The binder covers a mostly helical patch on an acyl carrier protein from Streptomyces, where exposed leucines, an alanine and a phenylalanine lie among acidic and other polar side chains.

The target sequence is: MSEHSESYDTVVSVLVGKFQFVRDDLSPEVTVEEVGLDSLGRAEFALCLRQETGVAQDEDGLTGESTLADVARALAS

The starting design, a 70-residue minibinder, is: SLLRDIIDVLREIGDPDTIALAEELERDPEARAYDRAGDRESLVRYVILQMVLAGIDYATRRRIRDRFMP

Predicted structure:
Amino acid sequence: MSEHSESYDTVVSVLVGKFQFVRDDLSPEVTVEEVGLDSLGRAEFALCLRQETGVAQDEDGLTGESTLADVARALAS
Amino acid sequence: SLLRDIIDVLREIGDPDTIALAEELERDPEARAYDRAGDRESLVRYVILQMVLAGIDYATRRRIRDRFMP
Repeated sequence: MSEHSESYDTVVSVLVGKFQFVRDDLSPEVTVEEVGLDSLGRAEFALCLRQETGVAQDEDGLTGESTLADVARALAS
Repeated sequence: SLLRDIIDVLREIGDPDTIALAEELERDPEARAYDRAGDRESLVRYVILQMVLAGIDYATRRRIRDRFMP
């Protein structure tokens, strides 16, 4: 339940709303690579998150191995 | 040139956002630099990221990516 944070909800919202992924395919344990984001898709994702939250994402720190929970955790920092 | 081709497609799509971006890219020194260098990957990546900043939807961004970086 602690992994279902406001930040995680934002991550899911961006992926569904800006990338049109299916919400049911997303979980905190899935990696951004497993979702289907390649290097360019990850850069797009970082920018979408920045636009949504105002929190700058380190594009070099967002790897394909990052889980959606990891991304949410970085936003909360 | 690749940049000209991208600009033409953005205009052909015809949405206000894509037309506005096409006009900005005409004058964008960074886009021109990638184009001049022949750096297809950097140019297409740059344009896609500018489309995100302009609020252009994923389906349209995908069309550009698929057309120019197969």

All structures and outcomes here are computed predictions, with no assay behind them.

The binder's fourth helix lays Arg45, Ile48, Leu49, Val52 and Leu53 across target Leu40, Ala43, Glu44 and Leu47. From its fifth helix, Tyr58 rests on target Phe19, while Arg61 and Arg65 pair with target Glu44 and Asp38, respectively. Each mutant is made from the best binder so far, the parent sequence, and compared with it.

The Arg45Glu + Leu49Ala + Leu53Met mutant has a far lower predicted affinity than the parent sequence. Binder Arg45 ordinarily forms a salt bridge with target Glu59, and both leucines cover target Leu47. The mutant cannot be placed reliably, so charge repulsion and lost hydrophobic packing are only likely explanations.

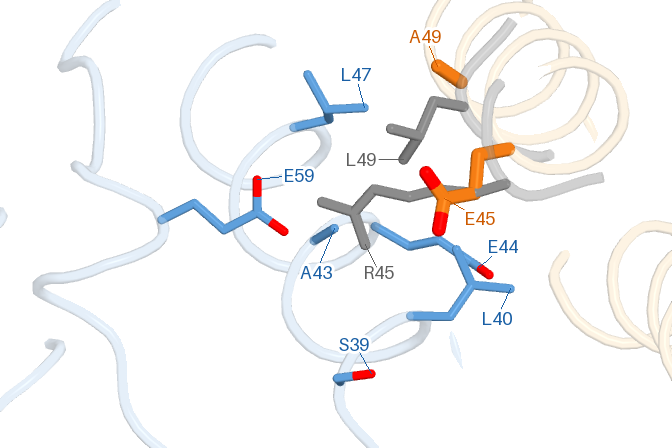
Leu49Ala and Arg45Glu beside target Leu40, Leu47 and Glu59, with old side chains gray, new ones orange and target residues blue. Here and below, any dashes link polar atoms that lie close in one sampled model; the discussion ignores those that don't recur across predictions.

For predicted binding, Glu23Arg + Arg45Lys + Leu49Ala is harmful. Binder position 23, on the second helix, has no persistent target contact in the parent, and lysine preserves the charge at 45. Suspicion falls on alanine, too short to span target Ala43, Glu44 and Leu47 as leucine does, though the mutant's placement is uncertain.

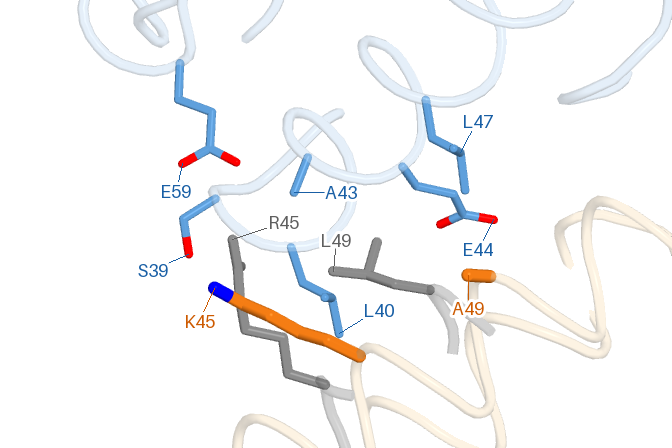
Arg45Lys and Leu49Ala near target Ala43, Leu47 and Glu59.

Introduce Ile48Val + Thr60Ser + Arg65Lys and you get a large improvement in predicted binding. Valine keeps isoleucine's packing against target Leu40 and Glu44 with one carbon fewer, and binder position 60 stays out of steady contact. Lys65 still lies against target Leu40, but its salt bridge goes to target Glu44 instead of Asp38. A snugger fit around that glutamate is plausible, although no single mutation can take the credit. All three enter the parent sequence.

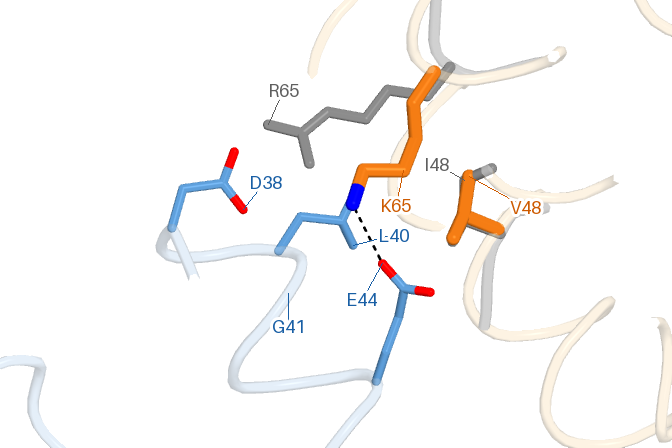
Arg65Lys and Ile48Val with target Asp38, Leu40 and Glu44.

On Arg45Val + Lys65Arg, the computed verdict is a heavy loss. Valine still touches target Leu40, as Arg45 does, but removes a positive charge facing an acidic surface. The restored Arg65 leaves target Glu44 for Asp38. Either change could be costly.

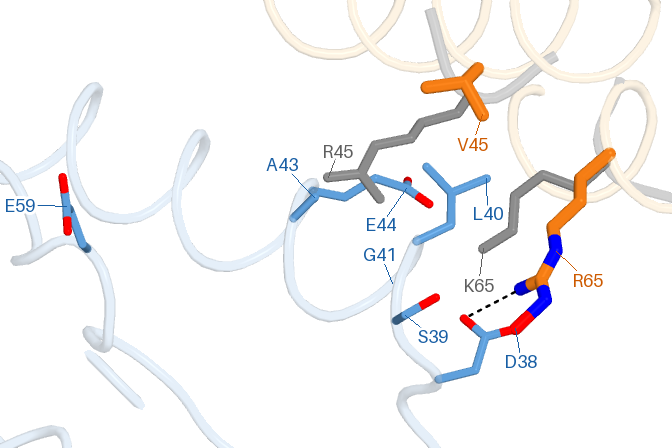
Lys65Arg and Arg45Val among target Asp38, Leu40, Glu44 and Glu59.

The interface after Val48Ile + Leu49Phe is predicted to be much less stable. Isoleucine keeps target Glu44 but loses Leu40. Binder Leu49 reaches target Leu40, Ala43, Glu44 and Leu47 in this parent, whereas phenylalanine retains only Leu47. The added bulk may hold the helices apart.

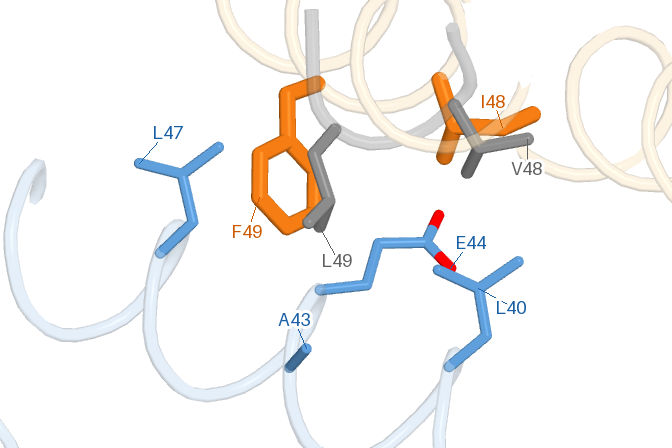
Leu49Phe and Val48Ile facing target Leu40, Ala43, Glu44 and Leu47.

With Arg45His + Val48Thr + Arg61Lys, expected affinity falls far below the parent's. Binder Arg61 normally both bridges to target Glu44 and hydrogen-bonds to the backbone of target Lys18, a double role suited to its broad guanidinium group. Lysine may not manage both, and the other mutations alter the packing on target Leu40, but no dependable arrangement emerges to check this.

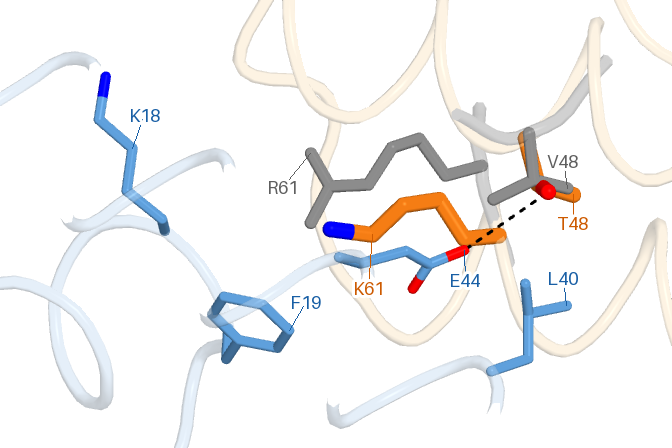
Arg61Lys and Val48Thr with target Lys18, Leu40 and Glu44.

For modelled binding, Val48Gly + Val52Asp + Arg61Lys is very damaging. Both binder valines normally press against target Glu44. Glycine removes a side chain and tends to loosen a helix, while aspartate would bring one acid against another just as Arg61 is replaced. This is inference, since the mutant finds no clear position on the target.

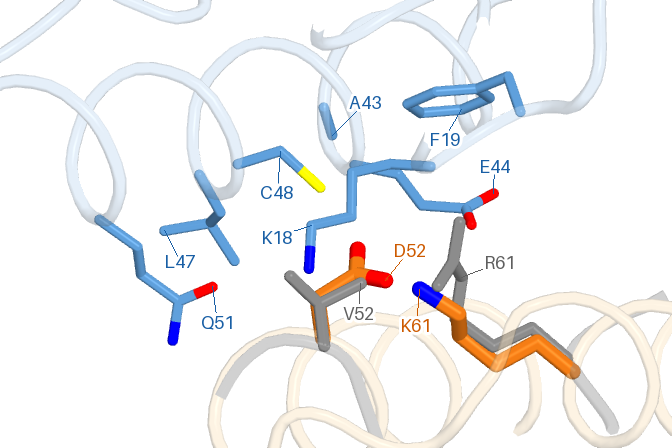
Val52Asp and Arg61Lys, overlaid on the parent's pose, near target Lys18, Glu44 and Leu47.

Make Val48Arg + Tyr58Met and predicted binding declines sharply. Arginine is probably too large for valine's place against target Leu40 and Glu44, and methionine lacks the flat ring that binder Tyr58 sets against target Phe19 and Gln20. Where the new side chains would lie is unresolved.

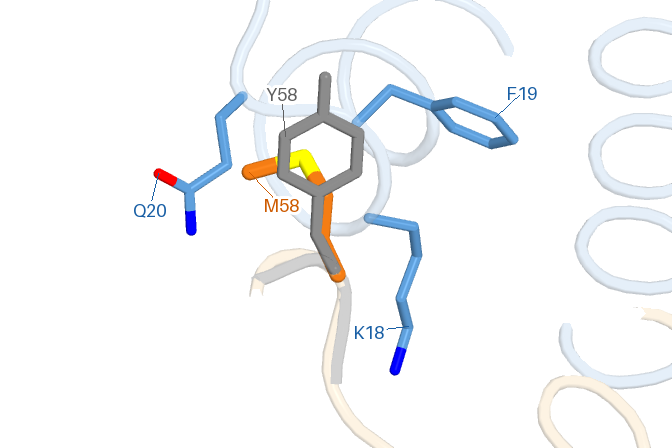
Tyr58Met, superposed on the parent's pose, beside target Lys18, Phe19 and Gln20.

For Asp15Leu + Met69Pro, the computed verdict is a gain. Both sit in binder loops: position 15 has no lasting target contact before or after, and proline gives up methionine's glancing touch on target Leu40. These contacts do not explain the improvement. Both mutations are carried into the parent sequence.

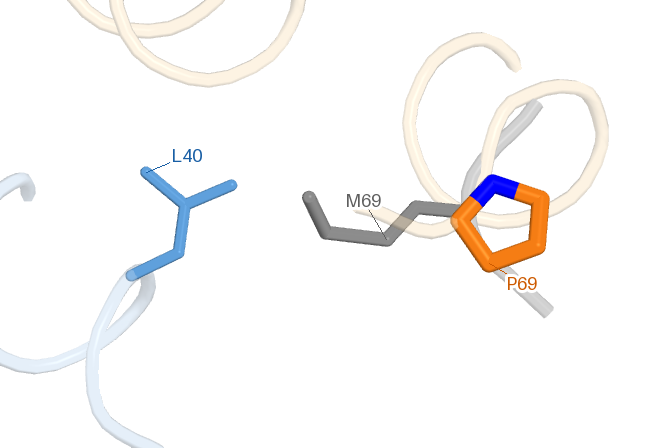
Met69Pro with target Leu40.

After Arg45Lys + Leu49Lys + Leu53Glu, the modelled interface is far less stable. Lys45 stays on target Leu40 but lacks the bridge to target Glu59 that arginine makes in this parent. Lys49 keeps only target Leu47, and Glu53 leaves that leucine for a backbone hydrogen bond with target Gln51. The new bond seems poor compensation for the lost nonpolar cover.

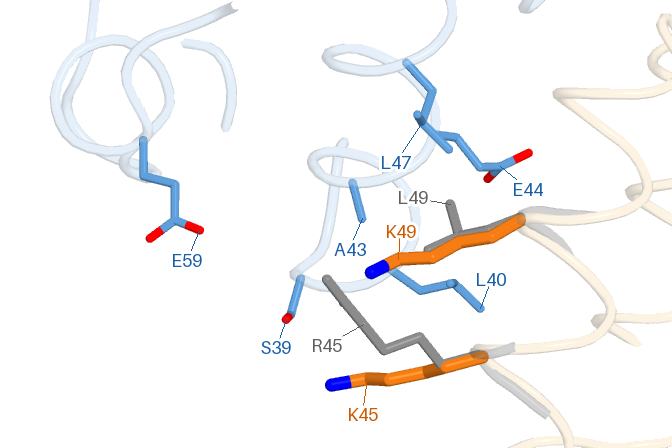
Leu49Lys and Arg45Lys against target Leu40, Leu47 and Glu59.

The Leu53Pro + Lys65Arg mutant's predicted affinity is much lower than the parent's. Proline only grazes target Leu47 and Gln51, and may distort the binder's fourth helix. Arg65 here bridges to both target Asp38 and Glu44, so a missing Glu44 bridge cannot account for this result.

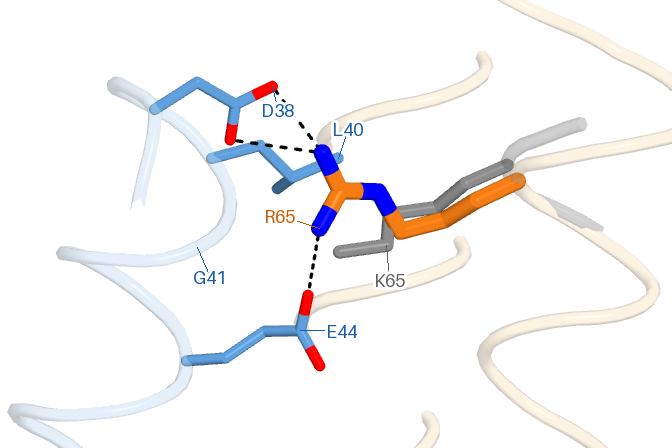
Lys65Arg with target Asp38, Leu40 and Glu44.

Arg61Asp + Lys65Phe is expected to harm binding severely. It removes both binder salt bridges to target Glu44 and puts a like charge nearby. The mutant has no convincing bound arrangement, which fits with that glutamate needing positive partners.

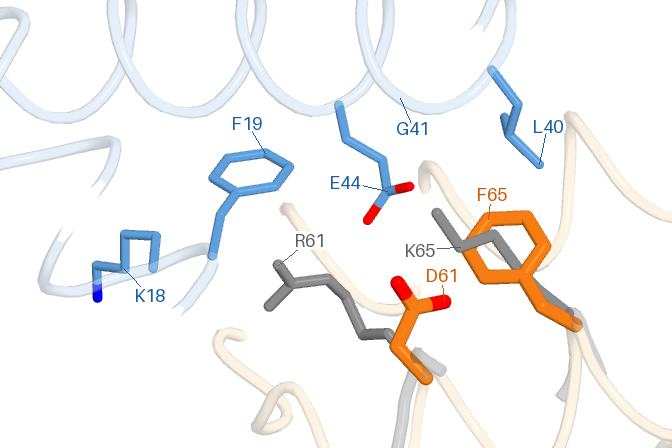
Lys65Phe and Arg61Asp, laid onto the parent's pose, near target Lys18, Leu40 and Glu44.

Bring in Leu49Glu + Leu53Ala + Arg61Gln and you get a steep drop in computed binding. Glutamate would put a charge on the patch around target Ala43 and Leu47, alanine would cover less of that leucine, and neutral glutamine cannot form a salt bridge with target Glu44. The complex is too uncertain to separate these effects.

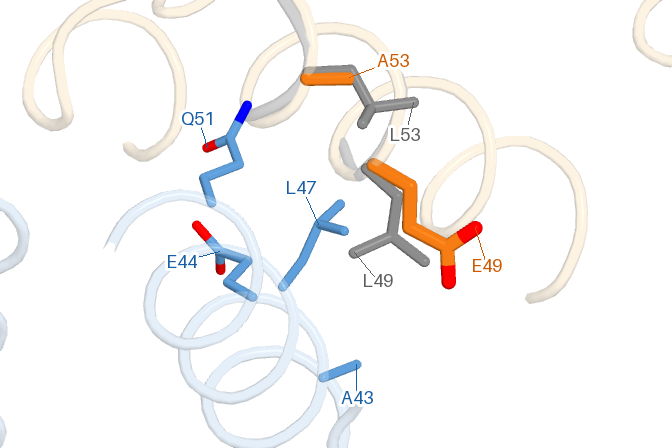
Leu49Glu and Leu53Ala, overlaid on the parent's pose, by target Ala43, Glu44, Leu47 and Gln51.

The prediction for Val52Ser + Tyr58Arg is a large loss. Binder Val52 lies against target Glu44 and Leu47, and Tyr58 now contacts target Lys18, Phe19 and Gln20. No reliable new contacts can be read, but serine offers less nonpolar surface, and arginine may sit poorly beside the target's lysine.

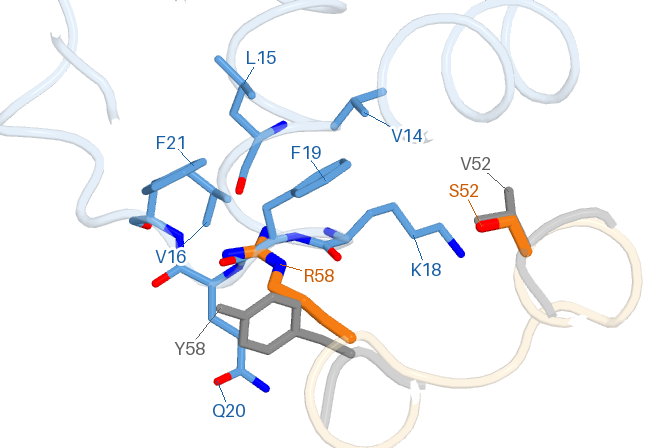
Val52Ser and Tyr58Arg, superposed on the parent's pose, with target Lys18, Phe19 and Gln20.

With Arg45Leu + Tyr58Phe + Arg61Lys, the interface is expected to be far less stable. Leucine cannot pair with target Glu59, phenylalanine drops the hydroxyl from the ring on target Phe19, and lysine again replaces the arginine linking target Lys18 and Glu44. Although two of these changes look conservative, the binder's placement becomes uncertain.

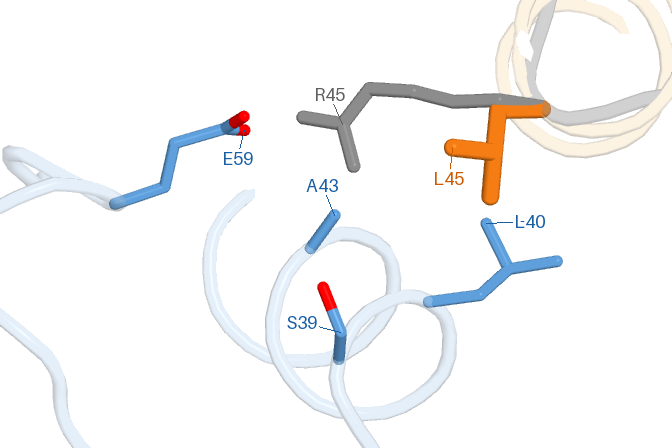
Arg45Leu, laid onto the parent's pose, near target Leu40, Ala43 and Glu59.

The Leu49Tyr + Arg61Tyr mutant has much weaker modelled affinity than the parent sequence. A ring at binder position 49 may fit badly over target Ala43 and Leu47, as suspected for phenylalanine, while Tyr61 has no charge to offer target Glu44. No trustworthy complex forms to confirm either idea.

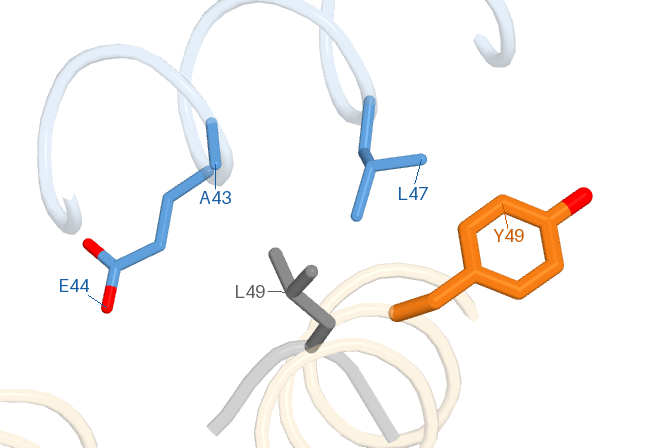
Leu49Tyr facing target Ala43, Glu44 and Leu47.

For predicted binding, Arg45His + Leu49Asn + Tyr58Gln is strongly detrimental. Histidine, shorter and mostly neutral, is an unlikely partner for target Glu59, and polar amides replace the side chains covering target Leu47 and Phe19. The binding geometry is unsettled, perhaps because both interface helices lose their grip together.

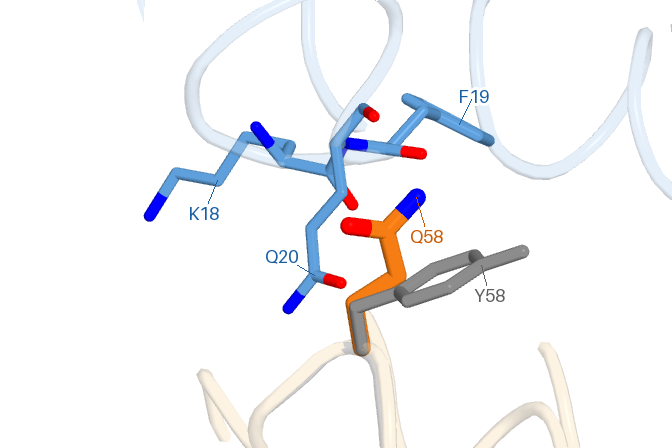
Tyr58Gln, overlaid on the parent's pose, beside target Lys18, Phe19 and Gln20.

The best design overall therefore carries Asp15Leu + Ile48Val + Thr60Ser + Arg65Lys + Met69Pro. It is predicted to bind far better than the starting design, and its interface is modelled with confidence.

Its sequence is: SLLRDIIDVLREIGLPDTIALAEELERDPEARAYDRAGDRESLVRYVVLQMVLAGIDYASRRRIKDRFPP

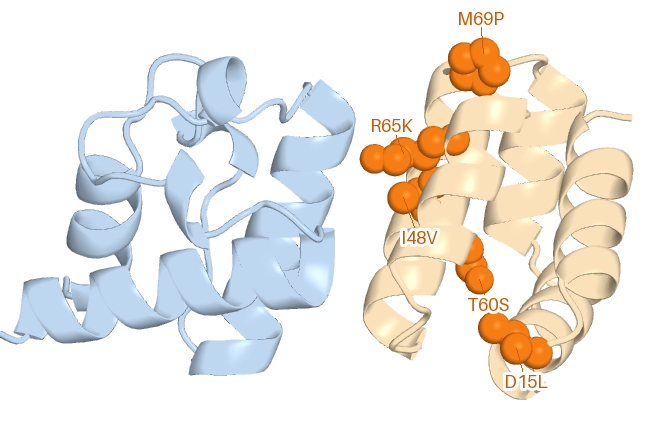
The whole final complex, with the target pale blue, the binder pale orange and side chains that differ from the start as orange spheres.

The predictions favor a compact aliphatic face over target Leu40, Ala43, Glu44 and Leu47, supplied by binder Val48, Leu49, Val52 and Leu53, with Val52 adding a backbone hydrogen bond to target Gln51. Around that face they favor positive charges: binder Arg45 toward target Glu59, and binder Arg61 and Lys65 on target Glu44, with Arg61 also holding the backbone of target Lys18. Binder Tyr58 provides an aromatic ring against target Lys18, Phe19 and Gln20.

Because the mutations come in groups, these preferences are inferred for individual positions. They argue against putting rings, charges, polar groups or very small residues on the aliphatic face, placing proline in the fourth helix, replacing the binder's Tyr58, or altering its flanking basic residues, even by exchanging arginine and lysine.